# Shaping a nanobody against LAMTOR4

A phenylalanine sits on a helix of the target, in the middle of a hydrophobic patch bordered by a β-strand. The target is late endosomal/lysosomal adaptor and MAPK and MTOR activator 4 (LAMTOR4) from *Anaeramoeba flamelloides*, and the binder is a nanobody. All structures and binding outcomes here were computed, and none has been measured.

Target sequence: MTDWLNESVVKHQSGYLILDKESGKIERASGELEKNKEEIASILYKMTQEVNGFISSLSEDFKRIEVNVGKKTFLIATNSEKIIVIQKK

Starting nanobody, numbered sequentially rather than by an antibody scheme: QVQLQESGGGLVQAGGSLRLSCAASGSTSSIYAMGWYRQAPGKQRELVAVIIGVVKAYADSVKGRFTISRDNAKNTVYLQMDSLRPEDTAVYYCNAFLGRNPGIQYWGQGTQVTVSS

Structure prediction before any mutation:
Amino acid sequence: MTDWLNESVVKHQSGYLILDKESGKIERASGELEKNKEEIASILYKMTQEVNGFISSLSEDFKRIEVNVGKKTFLIATNSEKIIVIQKK
Amino acid sequence: QVQLQESGGGLVQAGGSLRLSCAASGSTSSIYAMGWYRQAPGKQRELVAVIIGVVKAYADSVKGRFTISRDNAKNTVYLQMDSLRPEDTAVYYCNAFLGRNPGIQYWGQGTQVTVSS
């Protein structure tokens, strides 16, 4: 997870969310993702849980998930406890 | 029921780019996910990228060098491969998954990508 969050990703973000992996509860929201955070978190949590199950069945080496909604791109990383969502500029 | 036809492979120098295409036909509305695998000589086939609706996922080994995309009008999935390295040399296979359980898969014939130093 930390290797994924390199200096370039941090500098080129417009917002982030941190979600509890078990519940999907928002633990922190920042930047543009403070707007409509409940709706965005709900959608991305459901997508991440379903997709991570599928992708994990295919390969253990996948660490980088991208979601494109309209013109916005979200990078999603998961560790044992949290789901981290970064909106790219 | 689903047929996959790959194209776009070839010989390229290190640092170069290629775009692979995978055209799907048949019962394409049943497709849940499409992906690209690769197999180098003497190695097992490995997953490179997968696209599931608006979600894309990539192997660590391609670290933002490869981009999977989809043209729904053409039922075609692409793999844009940039900053190619000799270790990317492999036969690249397109596949399609029916349903969310990956028990039923369809495969293309494969296309050779060779990256010379």
């Amino acid at each position: 997870m930390t290797d994924w969050l390199n200096e370039s990703v941090v500098k080129h973000q417009s917002g982030y969310l941190i979600l509890d992996k078990e519940s999907g509860k928002i633990e922190r929201a920042s930047g543009e993702l403070e707007k409509n955070k409940e709706e965005i978190a709900s959608i991305l949590y459901k997508m991440t849980q379903e997709v991570n199950g599928f992708i994990s069945s295919l390969s253990e080496d996948f660490k980088r998930i991208e979601v494109n909604v309209g013109k916005k791109t979200f990078l999603i990383a998961t560790n044992s406890e949290k789901i981290i969502v970064i909106q790219k500029k | 029921q689903v047929q996959l036809q790959e194209s776009g492979g070839g010989l390229v120098q290190a640092g170069g780019s290629l775009r692979l295409s995978c055209a799907a036909s048949g019962s394409t509305s049943s497709i849940y996910a499409m992906g690209w695998y690769r197999q180098a000589p003497g190695k097992q086939r490995e997953l490179v990228a997968v696209i599931i609706g608006v979600v894309k996922a990539y192997a660590d080994s391609v670290k933002g060098r490869f981009t999977i995309s989809r043209d729904n009008a053409k039922n075609t999935v692409y793999l844009q491969m940039d900053s190619l390295r000799p270790e990317d040399t492999a036969v690249y296979y397109c596949n399609a998954f029916l349903g969310r359980n990956p028990g039923i898969q369809y495969w293309g014939q494969g296309t050779q990508v060779t990256v010379s130093s």

That phenylalanine is the target's Phe54. In the starting model, the binder's Tyr32, Ala33, Ile52, Phe97 and Pro102 surrounded it, and its Arg100 formed a salt bridge with the target's Glu50. CDR2 ran alongside the target's strand, making backbone hydrogen bonds to Arg64, Glu66 and Asn68. Each step changed the working design, meaning the best nanobody so far, and was compared with it.

## Step 1: Tyr58Leu + Phe97Thr + Pro102Met

With these changes included, the binder was predicted to track the working design closely. In CDR2, leucine lost the backbone bond to the target's Arg64. In CDR3, Thr97 touched the target's Phe54 but no longer its Leu58, while Met102 reached both. The binder's Tyr32 gained a hydrogen bond to the target's Glu50, so gains and losses may have balanced. Nothing was carried forward.

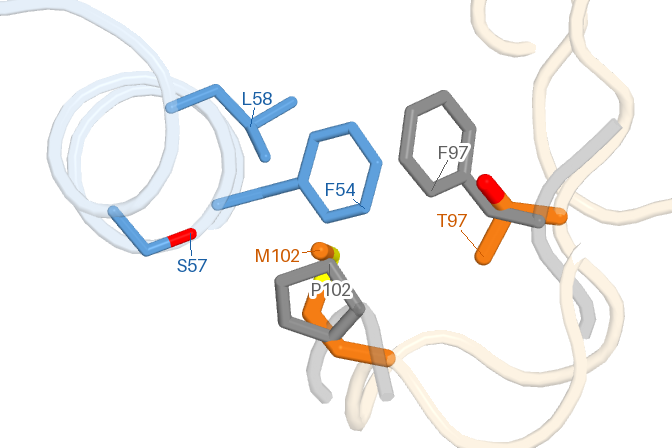
Pro102Met and Phe97Thr near the target's Phe54, Ser57 and Leu58, with old side chains gray, new ones orange and target residues blue. Dashes in these pictures mark polar contacts in a single prediction; the discussion ignores those that don't recur across predictions.

## Step 2: Tyr32Leu + Ile52Val + Arg100Thr

This variant showed far poorer predicted binding, and it could not be placed reliably on the target. It shrank two side chains that had covered the target's Phe54 and removed the charge that paired with its Glu50. Any of the three could have been responsible.

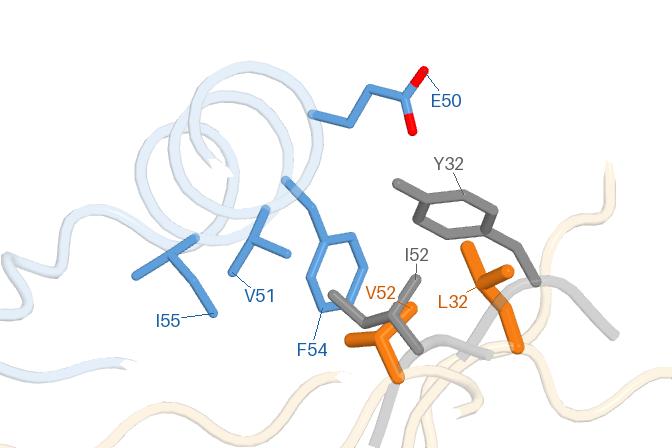
Ile52Val and Tyr32Leu with the target's Glu50, Val51, Phe54 and Ile55.

## Step 3: Lys56Gly + Phe97Tyr + Asn101Ser

With these introduced, predicted affinity rose. Gly56 kept the bond to the target's Glu66, which uses only backbone atoms. Tyr97 covered the target's Phe54 and Leu58 as phenylalanine had, and Ser101 made no lasting contact. The binder's Tyr58 also settled against the target's Arg64. No single change could be credited, and all three entered the working design.

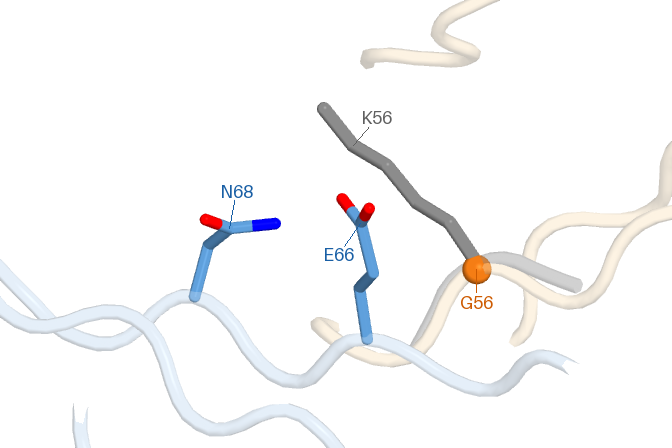
Lys56Gly beside the target's Glu66 and Asn68.

## Step 4: Ile104Tyr

Bearing Ile104Tyr, the binder was expected to bind with about the same strength. Neither side chain at this CDR3 position engaged the target consistently, which probably explains the indifference. Isoleucine stayed.

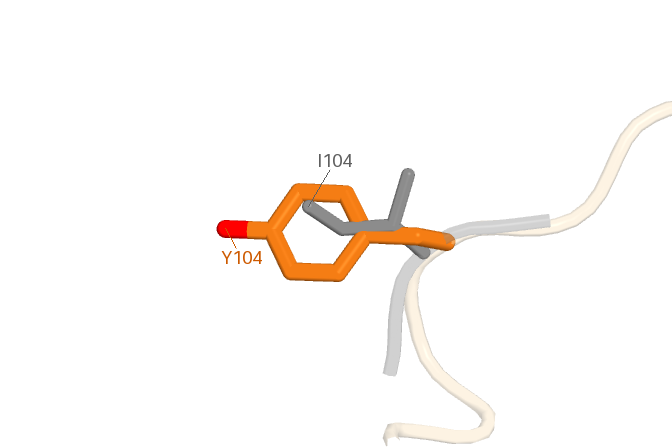
Ile104Tyr, with no target residue close enough to draw.

## Step 5: Tyr58Lys

Once Tyr58Lys was in the sequence, predicted affinity was lower. Lysine preserved the backbone bond and the contacts with the target's Arg64 and Glu66, and even added a salt bridge to Glu66, so the contacts do not explain the loss. Perhaps a flat ring suits this surface better than a flexible charged chain. Tyrosine stayed.

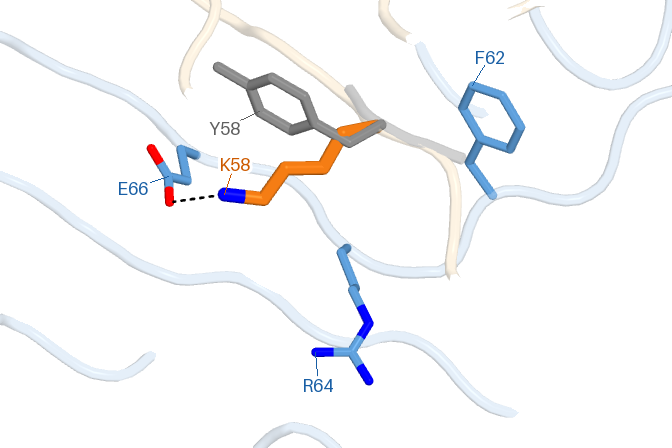
Tyr58Lys with the target's Phe62, Arg64 and Glu66.

## Step 6: Ala57Leu + Tyr58Leu

Compared with the working design, this binder showed a predicted loss of affinity. Leu57 kept alanine's contacts with the target's Ile55 and Phe62 and reached its Ile65 too. The binder's Leu58 held the backbone bond to the target's Arg64 but no longer lay against that residue. Crowding at 57 or the missing ring at 58 may have been the cost.

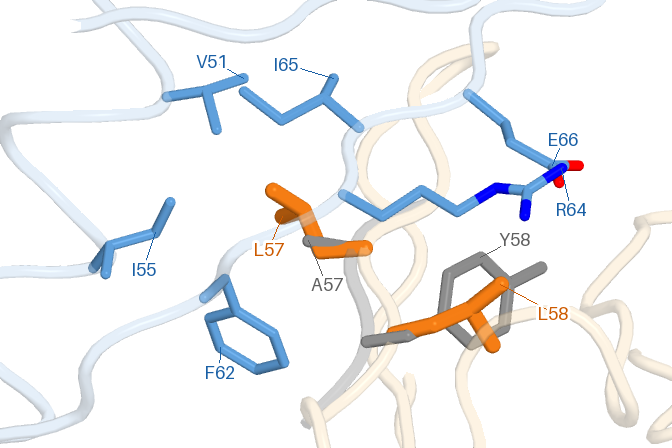
Ala57Leu and Tyr58Leu with the target's Ile55, Phe62, Arg64, Ile65 and Glu66.

## Step 7: Ala57Leu + Tyr97Met + Leu98Thr

With this trio included, the binder was predicted to underperform the working design by a wide margin. Leu57 now reached the target's Val51, Phe54 and Ile65 as well, while the binder's Ile52 lost touch with Val51, suggesting that leucine disturbed its neighbors. Met97 kept the tyrosine's partners, and position 98 stayed off the interface. Extra contacts did not guarantee a better fit.

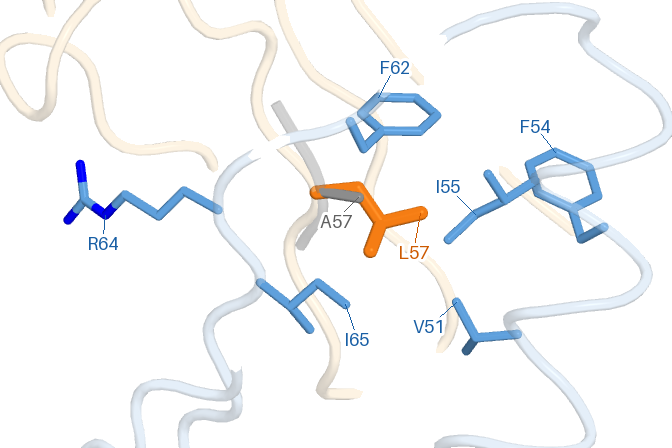
Ala57Leu among the target's Val51, Phe54, Ile55, Phe62 and Ile65.

## Step 8: Tyr32Ile + Gly56Arg + Arg100Gln

The variant showed much poorer computed binding, with no dependable model of the complex. In the working design, Tyr32 now hydrogen-bonded to the target's Glu50, and Arg100 paired with the same carboxylate. Removing both partners is a plausible cause, though the bulky arginine at 56 may have contributed.

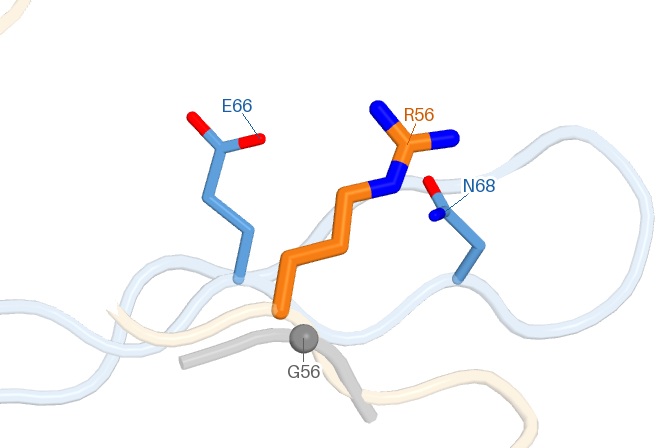
Gly56Arg beside the target's Glu66 and Asn68.

## Step 9: Met34Val + Pro102Gly

With this pair introduced, predicted affinity rose. CDR1 position 34 had no regular target contact before or after. Gly102 gave up proline's contacts with the target's Ser57 and Leu58, while the binder's Arg100 nestled against the target's Glu50. A more flexible CDR3 may have allowed this, but the two changes were not separated. Both joined the working design.

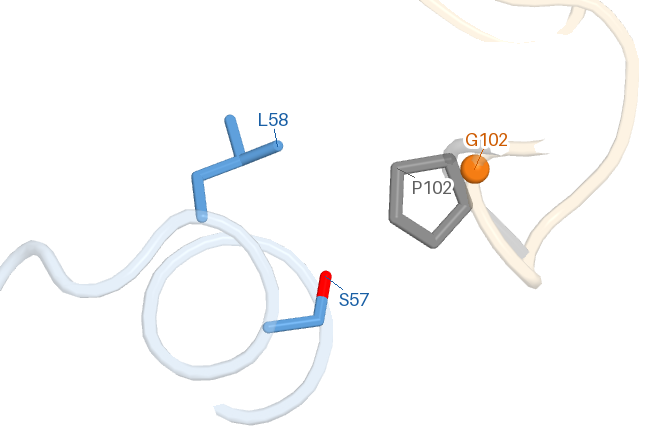
Pro102Gly near the target's Ser57 and Leu58.

## Step 10: Tyr32Ile

Bearing Tyr32Ile alone, the binder was predicted to bind far less strongly. Isoleucine only grazed the target's Phe54 and could not hydrogen-bond to its Glu50. The salt bridge from the binder's Arg100 vanished too. Tyrosine appears to do two jobs, covering an aromatic ring with its own while its hydroxyl helps organize the polar contacts next door.

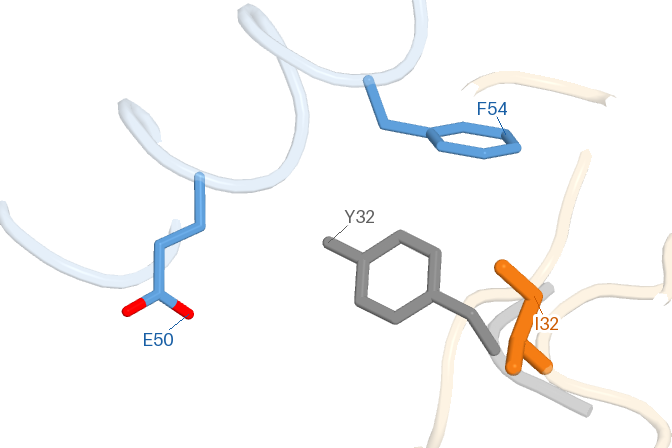
Tyr32Ile with the target's Glu50 and Phe54.

## Step 11: Tyr32Lys + Val54Ile

Once these changes were in, modelled affinity was lower. Lys32 held on to neither Phe54 nor Glu50 of the target, despite a charge complementary to the glutamate. In CDR2, Ile54 retained the target's Met47 and added its Val67, but lost the backbone bond to its Asn68. Either loss could have mattered.

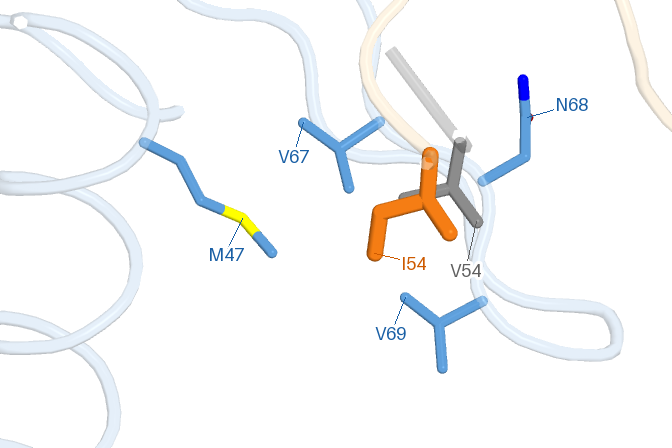
Val54Ile with the target's Met47, Val67, Asn68 and Val69.

## Step 12: Val34Met + Gly56Lys

Against the working design, restoring these two starting residues brought a predicted loss of affinity. Lys56 still made the backbone bond to the target's Glu66, and Met34 stayed off the interface. However, the binder's Val50 and Ala57 slipped from the target's Ile55, and its Tyr58 from Arg64. At least one of the smaller residues apparently helped CDR2 sit snugly.

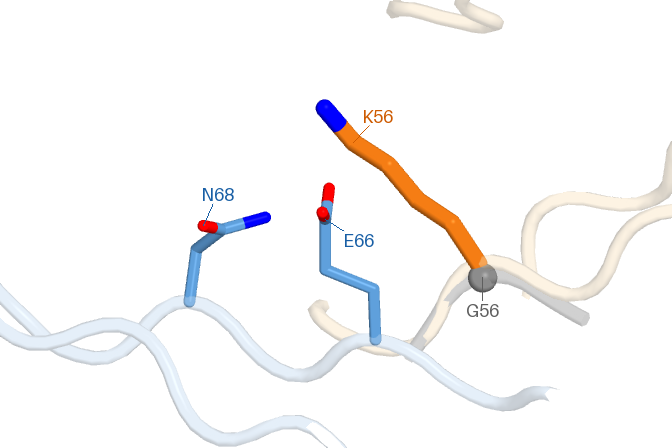
Gly56Lys beside the target's Glu66 and Asn68.

## Step 13: Val54Leu + Ala59Trp

With both included, the binder was expected to trail the working design. Leu54 kept the backbone bond to the target's Asn68 but left its Met47. Trp59 spread across the target's Asp61 and Phe62, and new contacts formed with its Lys63. Meanwhile the binder's Leu47 lost the target's Phe62, and its Val50 and Ala57 lost Ile55. Trading hydrophobic contacts for peripheral ones seems to have been a poor exchange.

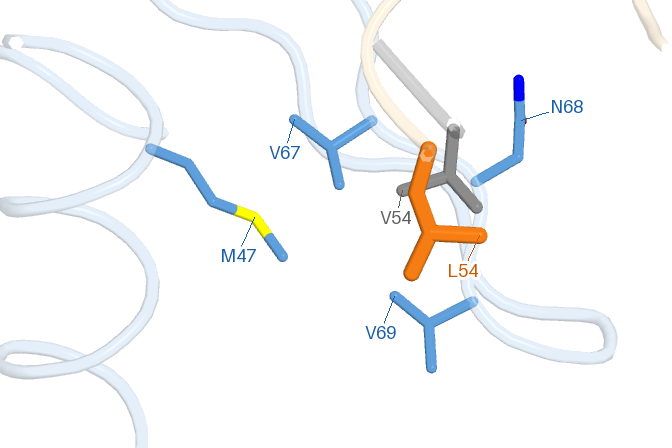
Val54Leu with the target's Met47, Val67, Asn68 and Val69.

## Step 14: Val55Leu + Gly56Pro

This variant showed far poorer predicted binding and yielded no trustworthy complex. Val55 had sat among the target's Met47, Val51 and Val67, where leucine may be too large. Proline lacks a backbone NH and restricts the chain, so it could also have broken the pairing with the target's Glu66.

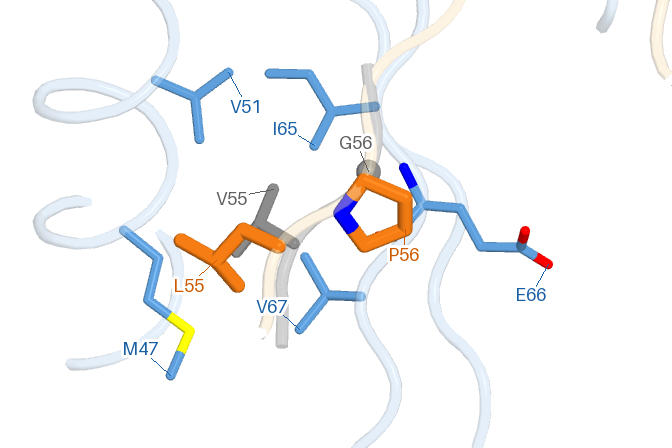
Val55Leu and Gly56Pro with the target's Met47, Val51, Glu66 and Val67.

## Step 15: Tyr32Phe + Val50Leu + Tyr58His

With these introduced, computed affinity fell sharply, and the binder's position became uncertain. Phe32 lacked the hydroxyl that had bonded to the target's Glu50. Leu50 added bulk where valine had met the target's Ile55, and His58 offered a smaller ring to its Arg64 and Glu66. Each change looks conservative, and their separate effects remained unresolved.

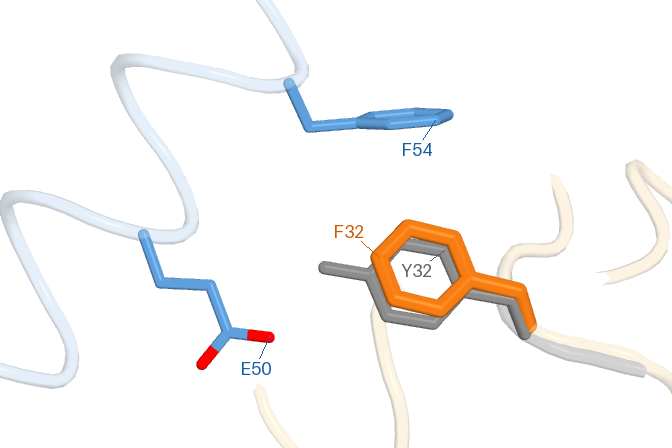
Tyr32Phe, laid onto the earlier design's pose, with the target's Glu50 and Phe54.

## Step 16: Tyr32Trp + Ile52Val + Gly56Lys

Bearing these changes, the binder was predicted to bind much less strongly. Trp32 and Val52 both touched the target's Val51 and Phe54, but the hydrogen bond to its Glu50 was gone. Lys56 kept its backbone bond, while the binder's Val55 left the target's Met47 and its Tyr58 stopped resting on Arg64 and Glu66. In this combination, a larger ring did not stand in for tyrosine.

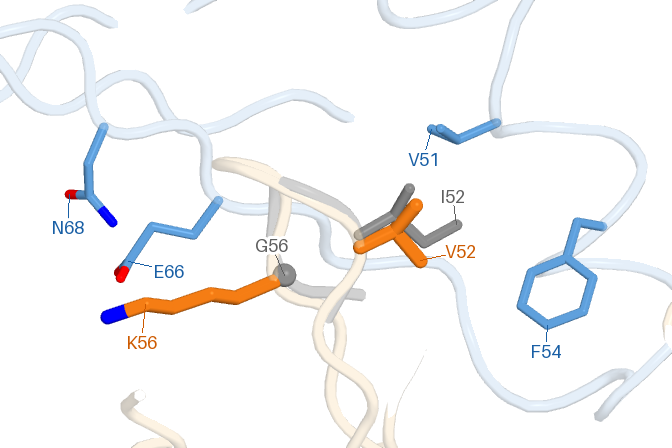
Gly56Lys and Ile52Val with the target's Val51, Phe54, Glu66 and Asn68.

## Step 17: Val54Arg + Tyr97Met

Once this pair was in the sequence, expected affinity was lower. Arg54 kept the backbone bond to the target's Asn68 but abandoned its hydrophobic Met47. Met97 still touched the target's Phe54 and Leu58, yet the binder's Tyr32 and Arg100 both lost their bonds to the target's Glu50. The ring at 97 may help support that arrangement, although this step did not isolate it.

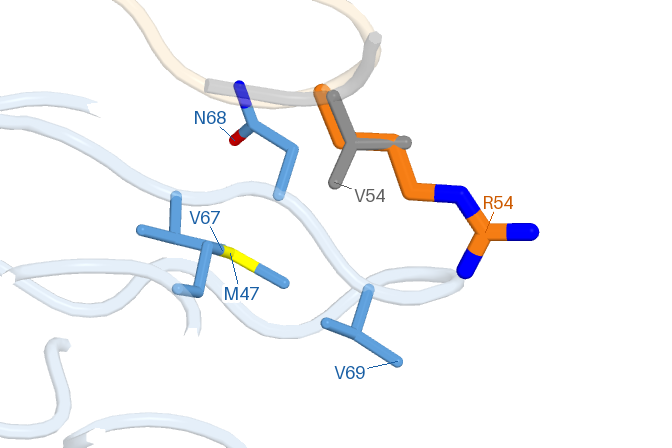
Val54Arg with the target's Met47, Val67, Asn68 and Val69.

## Step 18: Val55Ala

Compared with the working design, the Val55Ala binder showed a predicted gain in affinity. Valine had pressed against the target's Met47, Val51 and Val67, whereas alanine only brushed Val51 and the strand from Ile65 to Val67. The contacts alone do not explain the gain, but less bulk may have let the two backbones pair more comfortably. The change was kept.

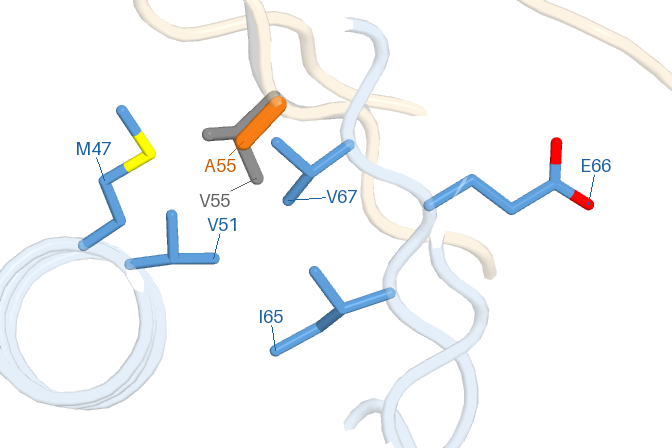
Val55Ala with the target's Met47, Val51, Ile65, Glu66 and Val67.

## What this target wants

The best design carried Met34Val + Val55Ala + Lys56Gly + Phe97Tyr + Asn101Ser + Pro102Gly. It was predicted to bind far better than the starting nanobody, with a confidently modelled interface.

Final sequence: QVQLQESGGGLVQAGGSLRLSCAASGSTSSIYAVGWYRQAPGKQRELVAVIIGVAGAYADSVKGRFTISRDNAKNTVYLQMDSLRPEDTAVYYCNAYLGRSGGIQYWGQGTQVTVSS

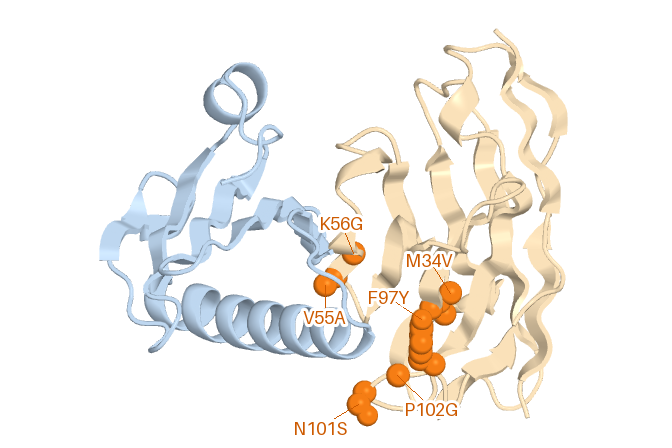
The final complex, with the target pale blue, the binder pale orange and side chains that differ from the start as orange spheres.

On the helix, the predictions favor surrounding the target's Phe54 with the binder's Tyr32, Ala33, Ile52 and an aromatic residue at 97, while Tyr32 and Arg100 hold the target's Glu50. Tyrosine at 32 has the clearest support: every variant replacing it fared worse, including one with no other change.

Along the strand, they favor backbone bonds from binder positions 54, 56 and 58 to the target's Asn68, Glu66 and Arg64. The preferred side chains were valine at 54 against the target's Met47, alanine at 55, glycine at 56 and tyrosine at 58. The binder's compact Val50, Ala57 and Ala59 covered the target's Ile55 and Phe62. Apart from alanine at 55, the adopted changes earned their places only in groups.

The predictions argue against losing the partners of the target's Glu50, putting proline in the paired strand, swapping the binder's Tyr58 for lysine, or enlarging the small CDR2 side chains simply to gain contacts.